The starting design is an antibody Fv whose heavy and light chains both rest against the target, a STAS domain-containing protein from Sphingomonadaceae.

Target: MPIRLFKRKAVLSGEVDVETAETLHAWLIEAPGRTIDLGGCTHIHPACVQVVLASGAPVLALPADADLHGWLAPLFSPD

Starting design: VH: EVQLVQSGAEVKKPGASVKVSCKASGYTFTFFVMHWVRQAPGQGLEWMGRINPNSGSTNYAQKFQGRVTMTRDTSISTAYMELSRLRSDDTAVYYCARGQLFYWGQGTLVTVSS VL: QSVLTQPPSVSEAPRQRVTISCSGSSSNIEDNEVHWYQQLPGKAPKLLIYYDRPASAGVSDRFSGSKSGTSASLAISGLQSEDEADYYCAAEDLDTGRWVFGGGTKLTVL

Structure prediction before any mutation:
Amino acid sequence: MPIRLFKRKAVLSGEVDVETAETLHAWLIEAPGRTIDLGGCTHIHPACVQVVLASGAPVLALPADADLHGWLAPLFSPD
Amino acid sequence: EVQLVQSGAEVKKPGASVKVSCKASGYTFTFFVMHWVRQAPGQGLEWMGRINPNSGSTNYAQKFQGRVTMTRDTSISTAYMELSRLRSDDTAVYYCARGQLFYWGQGTLVTVSS
Amino acid sequence: QSVLTQPPSVSEAPRQRVTISCSGSSSNIEDNEVHWYQQLPGKAPKLLIYYDRPASAGVSDRFSGSKSGTSASLAISGLQSEDEADYYCAAEDLDTGRWVFGGGTKLTVL
């Protein structure tokens, strides 16, 4: 599954599409105090990256996949 | 590069409090969970809790509920862990660690002795 | 006693394979991912395994993780003297959001 929702975290994995971004967004605004785990992702739609960056919810992990990690890590660094 | 630099070693008496700092650099401080983990001499790792640096909300291990306070100052990218009513079995190295504990601070030795 | 149970020590000869077990419950292992940390003497812990895969490109493919039911395993093949360390499993409890560590396993390469 591209997203698993638990009480306090969302775990994203595999290929994360725009429908997953919409699901994640709705879940994040439902309650405060939630975290996001991107460690299992192999592809992430840009809309999902935008949801994560704008949410105010902290990240537990960036993708372990080396190519995706290299693309994403700068977005989580100071400009 | 991601760095977590902690405050220096402390010696405390039983009943006192200690506040350990962890200054983050190399990333946007508010985007990642910060954890605190301790290790008593010759013992294993013990998770103490975590903080969302953006909101300040916390989740503490049951054992430390009521004695630990985790805070942060986002203007200086620094997380804090304060442990109160210290006793000798709180002697440990205290670590901050980011996210899923991939990046660790250097550790802060807190010694509690009379 | 820790929520996650590990053997206190394991040993094996160089170039052989060893496994380290981690037993927990449905709320921390069965429906969740397990992480493995290596701690060399005097050093901070290092994340080796995130889920069932290496945490980074710098982690040797000699390390692998697996999970079945409420148990997880770290396997180390081609044992080397520099693998002597303490190894910890860790997981997030799904009900509370709290993290737990196993008690640690000391690996000796004989």

Binder residues carry the prefix H: (heavy) or L: (light), and target residues have none. Numbering runs sequentially along each chain. All structures and effects on binding come from a model's predictions, not from measurement.

In CDR-H1, H:Phe31 and H:Phe32 cover a hydrophobic patch formed by Leu53, Val59, Leu62 and Phe76. The backbones of H:Phe31, H:Val33 and H:Gln100 hydrogen-bond to the Val59–Leu60 loop segment. The light chain meets a more charged surface, where L:Tyr50 and L:Tyr51 hydrogen-bond to Asp37 and L:Glu92 pairs with Lys9. Each mutant is compared with the baseline, the best design up to that point.

The replacement L:p.Asn32Asp is predicted to be helpful and becomes the baseline. The asparagine in CDR-L1 hydrogen-bonds to Lys9, whereas the aspartate only grazes Arg4, Phe6 and Val11. Elsewhere, H:Phe102 settles against Ala61 and L:Tyr50 leaves Gly39. A negative charge may suit the surroundings of Arg4 and Lys9, but no new salt bridge accounts for the gain.

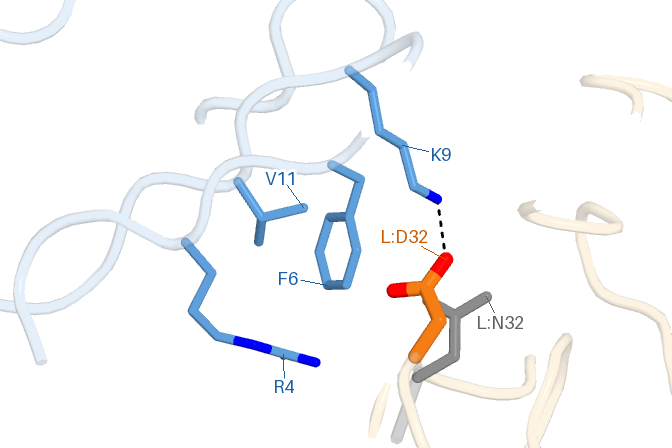
L:p.Asn32Asp beside target Arg4, Phe6, Lys9 and Val11, with the old side chain gray, the new one orange and target residues blue. In every panel, a dashed line is a polar contact in that particular model; only those that persist from model to model count as bonds in the text.

Together, H:p.Val33Phe and L:p.Asp32Ser are computed to be strongly unfavorable. H:Val33 fits against Pro58 and Leu60 in the baseline, but the mutant cannot be placed on the target with confidence. A phenyl ring may be too bulky there, although removing the light-chain charge could also contribute.

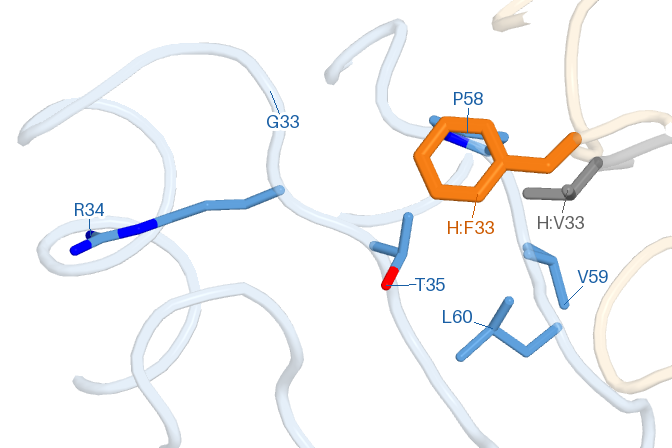
H:p.Val33Phe, laid onto the earlier design's pose, with target Gly33, Arg34, Thr35, Pro58, Val59 and Leu60.

The CDR-H2 pair H:p.Asn52Tyr and H:p.Ser55Asp is predicted to be very harmful. H:Asn52 lies against Pro58, while H:Ser55 has no consistent partner. The mutant has no reliable bound arrangement, so crowding of Pro58 by the tyrosine is only a possible explanation.

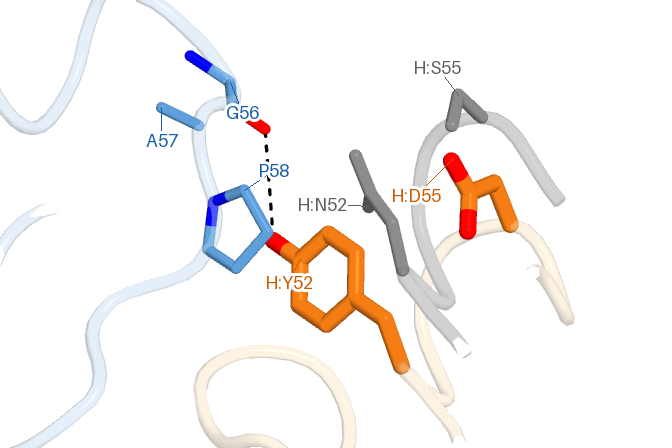
H:p.Asn52Tyr and H:p.Ser55Asp with target Gly56, Ala57 and Pro58.

Combining H:p.Asn54Ile with L:p.Tyr51Val is computed to be highly unfavorable. The isoleucine touches Gly56 but cannot keep the asparagine's hydrogen bond to its backbone. The valine loses the tyrosine's packing on Val11 and its hydrogen bond to Asp37. L:Leu94 gains contact with Lys9, which apparently does not make up for the lost polar bonds.

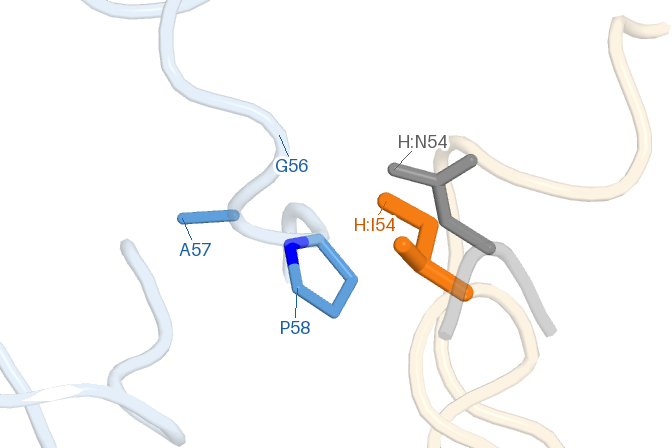
H:p.Asn54Ile with target Gly56, Ala57 and Pro58.

In CDR-L3, L:p.Glu92Asp with L:p.Asp95Gly is predicted to be very harmful. The shorter acid at L:92 keeps the salt bridge to Lys9, and the glycine forms a backbone bond with Arg8, which L:Asp95 only brushes. However, L:Leu94 comes off Phe6 and L:Thr96 loses its bond to Arg8, while L:Asp32 moves onto Phe6. A shorter reach or a more flexible backbone may be shifting the loop.

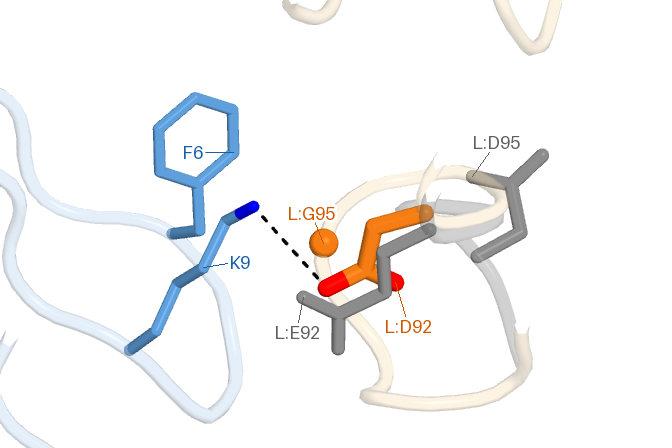
L:p.Asp95Gly and L:p.Glu92Asp with target Phe6 and Lys9, the old binder laid onto the new pose.

The mutant carrying H:p.Thr28Leu and H:p.Gly99Ile is computed to be strongly unfavorable. In the baseline, H:Thr28 hydrogen-bonds to the Phe76 backbone and H:Gly99 sits at the edge of Val59 and Leu60. No dependable complex emerges for the mutant. Leucine lacks the threonine hydroxyl, and isoleucine may not fit the glycine's space, so either could be responsible.

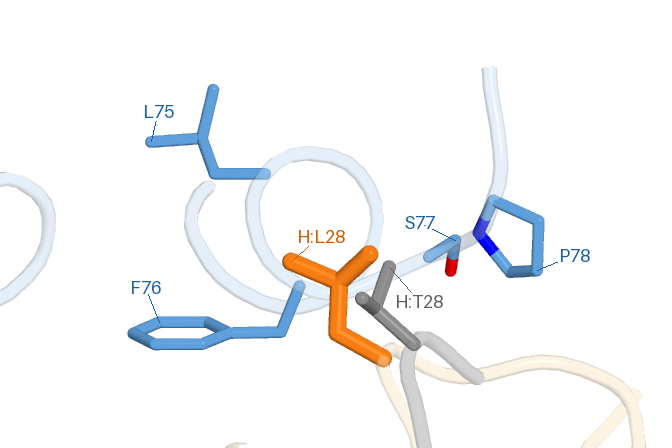
H:p.Thr28Leu with target Leu75, Phe76, Ser77 and Pro78.

Introducing H:p.Phe31Tyr and H:p.Gln100Asn is predicted to be helpful, and both enter the baseline. The tyrosine keeps the ring packing on Leu53 and Phe76 and the backbone bond to Val59. The asparagine in CDR-H3 holds Leu60 as glutamine does and adds a hydrogen bond to Asp37. That bond may help, but it comes and goes in later models, and neither replacement is tested alone.

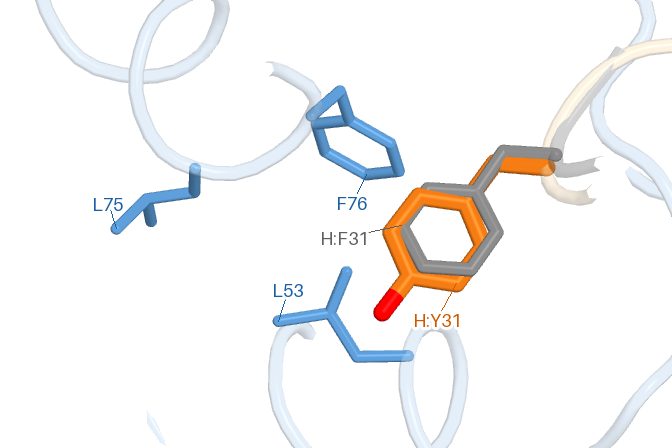
H:p.Phe31Tyr with target Leu53, Leu75 and Phe76.

On its own, the framework replacement L:p.Tyr50Arg is computed to be highly unfavorable. The tyrosine hydrogen-bonds to Asp37 and packs against both Asp37 and Ala61. Arginine makes a salt bridge to Asp37 but lies on Gly39 instead. H:Phe102 also loses Ala61, and L:Asp95 loses a backbone bond to Arg8. The ring's shape and packing seem to matter more here than a complementary charge.

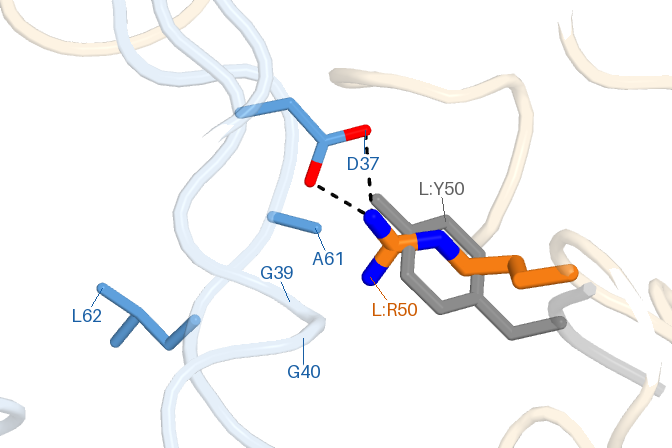
L:p.Tyr50Arg with target Asp37, Gly39, Gly40, Ala61 and Leu62.

L:p.Leu94Glu is predicted to be helpful, so it joins the baseline. The glutamate rests on Phe6 as the leucine does and adds a backbone hydrogen bond to Arg8. Elsewhere, L:Glu33 forms a salt bridge with Arg4. An acid plausibly suits the basic Lys7–Arg8–Lys9 stretch, although it makes no salt bridge itself.

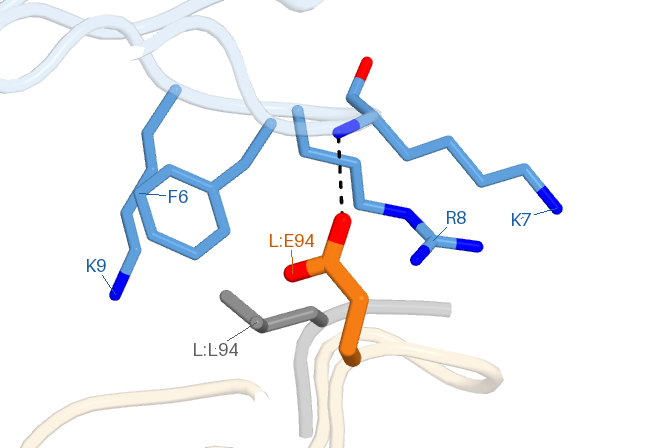
L:p.Leu94Glu with target Phe6, Lys7, Arg8 and Lys9.

Pairing H:p.Tyr31Glu with L:p.Asp95Glu is predicted to be very harmful. H:Glu31 retains the Val59 backbone bond and touches Phe76, but it loses Leu53 and brings a charge to a hydrophobic patch. L:Glu95 gives up the aspartate's backbone bond to Arg8 and only skims Lys7 and Arg8. Either loss could matter.

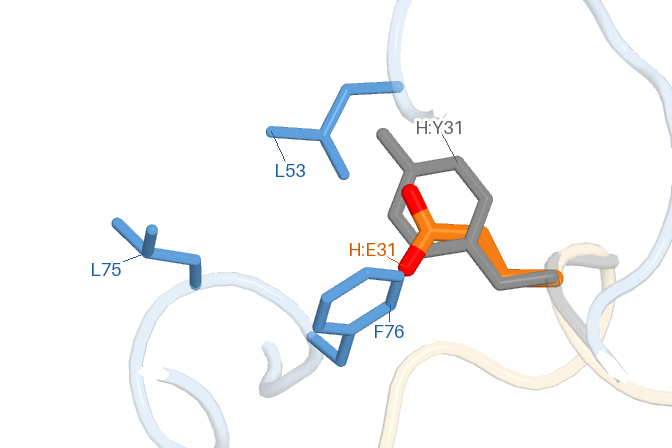
H:p.Tyr31Glu with target Leu53, Leu75 and Phe76.

H:p.Tyr31Asn plus H:p.Asn100Gln is computed to be strongly unfavorable. Like glutamate, asparagine at H:31 keeps Val59 and Phe76 but does not reach Leu53. H:Gln100, the starting residue, makes the same Leu60 contacts as H:Asn100. The missing ring is therefore the likelier cause, though it is not isolated.

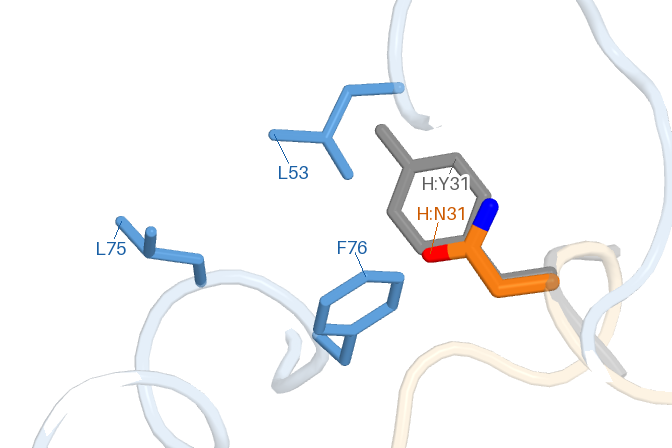
H:p.Tyr31Asn with target Leu53, Leu75 and Phe76.

The combination of H:p.Asn52Asp and L:p.Tyr50Leu is predicted to be highly harmful. The aspartate still lies on Pro58, but the leucine cannot hydrogen-bond to Asp37 and hardly reaches it or Ala61. H:Phe102 loses Ala61 and L:Tyr51 loses Val11, while H:Asn100 bonds to Asp37 and L:Glu94 touches Lys7. As with arginine, the pattern suggests that L:Tyr50 supports its neighbors' packing, although the new charge at H:52 may also count.

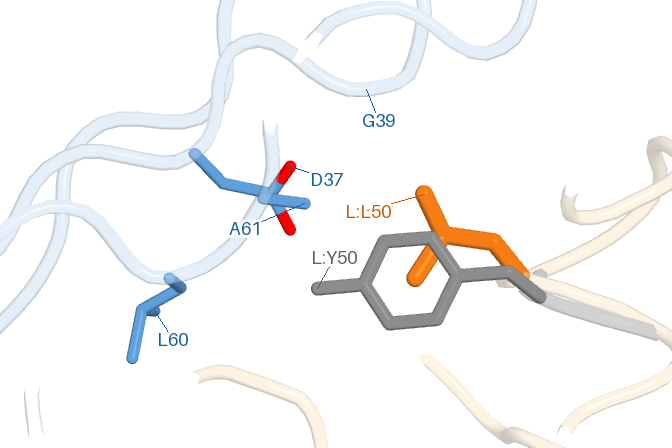
L:p.Tyr50Leu with target Asp37, Gly39, Leu60 and Ala61.

Applied together, H:p.Tyr31Phe and H:p.Asn100Glu are computed to be strongly unfavorable. Phenylalanine preserves the tyrosine's contacts, and glutamate keeps Leu60 while also touching Ala61. Elsewhere, L:Glu33 comes close to the like-charged Asp37, and L:Tyr51 leaves Val11. Since H:Phe31 is tolerated in earlier baselines, the more plausible culprit is the added acid in the neighborhood of Asp37.

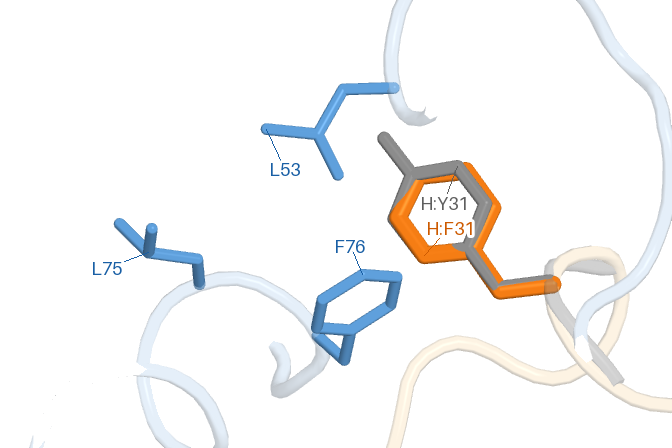
H:p.Tyr31Phe with target Leu53, Leu75 and Phe76.

H:p.Tyr27Leu with L:p.Ala57Val is predicted to be harmless, with no clear gain, and is not carried forward. The leucine packs on Leu62 and Phe76, where the tyrosine only skirts Phe76 to Pro78, and the valine firms up a faint contact with Ala66. Meanwhile H:Val33 loses Pro58, L:Tyr51 loses Val11 and L:Glu33 approaches Asp37. These changes may cancel the added packing.

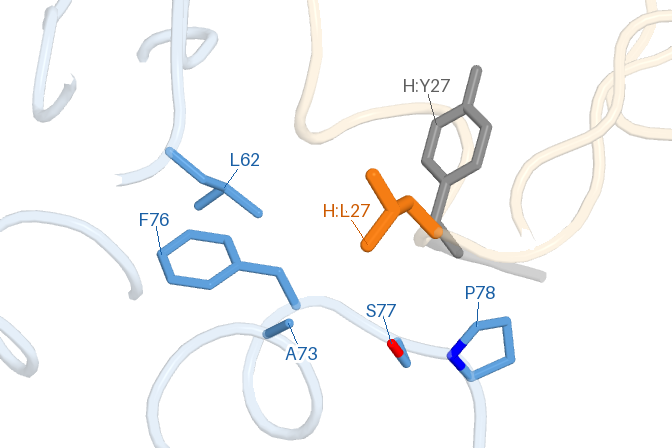
H:p.Tyr27Leu with target Leu62, Ala73, Phe76, Ser77 and Pro78.

The mutant with H:p.Val33Leu and L:p.Glu94Leu is computed to be favorable and becomes the baseline. H:Leu33 packs on Pro58 and Leu60, as valine does. L:Leu94 keeps Phe6 but drops the backbone bond to Arg8. Because L:94 simply reverts, this mutant differs from an earlier, lower-ranked baseline only at H:33, which points to that leucine as the source of the gain. It may fill the space more closely without the rigid bulk of phenylalanine.

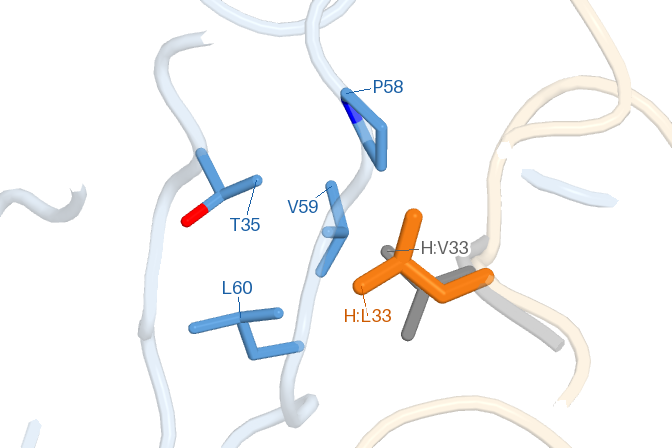
H:p.Val33Leu with target Thr35, Pro58, Val59 and Leu60.

This last mutant is the best overall, with a confidently modelled interface and a large predicted improvement over the start. It carries H:p.Phe31Tyr, H:p.Val33Leu, H:p.Gln100Asn and L:p.Asn32Asp.

Final design: VH: EVQLVQSGAEVKKPGASVKVSCKASGYTFTYFLMHWVRQAPGQGLEWMGRINPNSGSTNYAQKFQGRVTMTRDTSISTAYMELSRLRSDDTAVYYCARGNLFYWGQGTLVTVSS VL: QSVLTQPPSVSEAPRQRVTISCSGSSSNIEDDEVHWYQQLPGKAPKLLIYYDRPASAGVSDRFSGSKSGTSASLAISGLQSEDEADYYCAAEDLDTGRWVFGGGTKLTVL

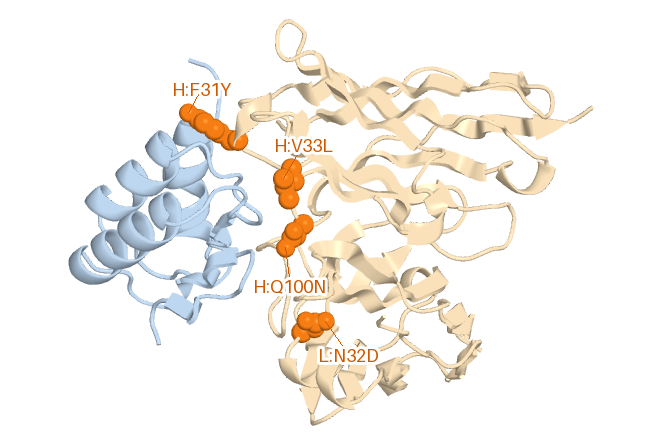
The whole final complex, with the target pale blue, the binder pale orange and side chains that differ from the start as orange spheres.

Against this target, the predictions favor a hydrophobic CDR-H1: an aromatic ring at H:31 spanning Leu53 and Phe76, H:Phe32 beside it, and a medium aliphatic side chain, preferably leucine, at H:33 over Pro58 and Leu60. Backbone bonds from H:28, H:31 and H:100 hold the target's main chain. The best design keeps small polar residues at H:28, H:52 and H:54, glycine at H:99 and a neutral amide at H:100.

On the light chain, the predictions favor tyrosines at L:50 and L:51 facing Asp37, and acids at L:32, L:33, L:92 and L:95 toward the basic stretch from Arg4 to Lys9. Either leucine or glutamate at L:94 can cover Phe6.

The clearest thing to avoid is trading the L:50 ring for arginine. Paired replacements also argue, less directly, against losing the ring at H:31, adding bulk at H:52 or H:99, placing an aromatic at H:33 or an acid at H:100, and removing the polar groups that bond to Gly56 and Asp37.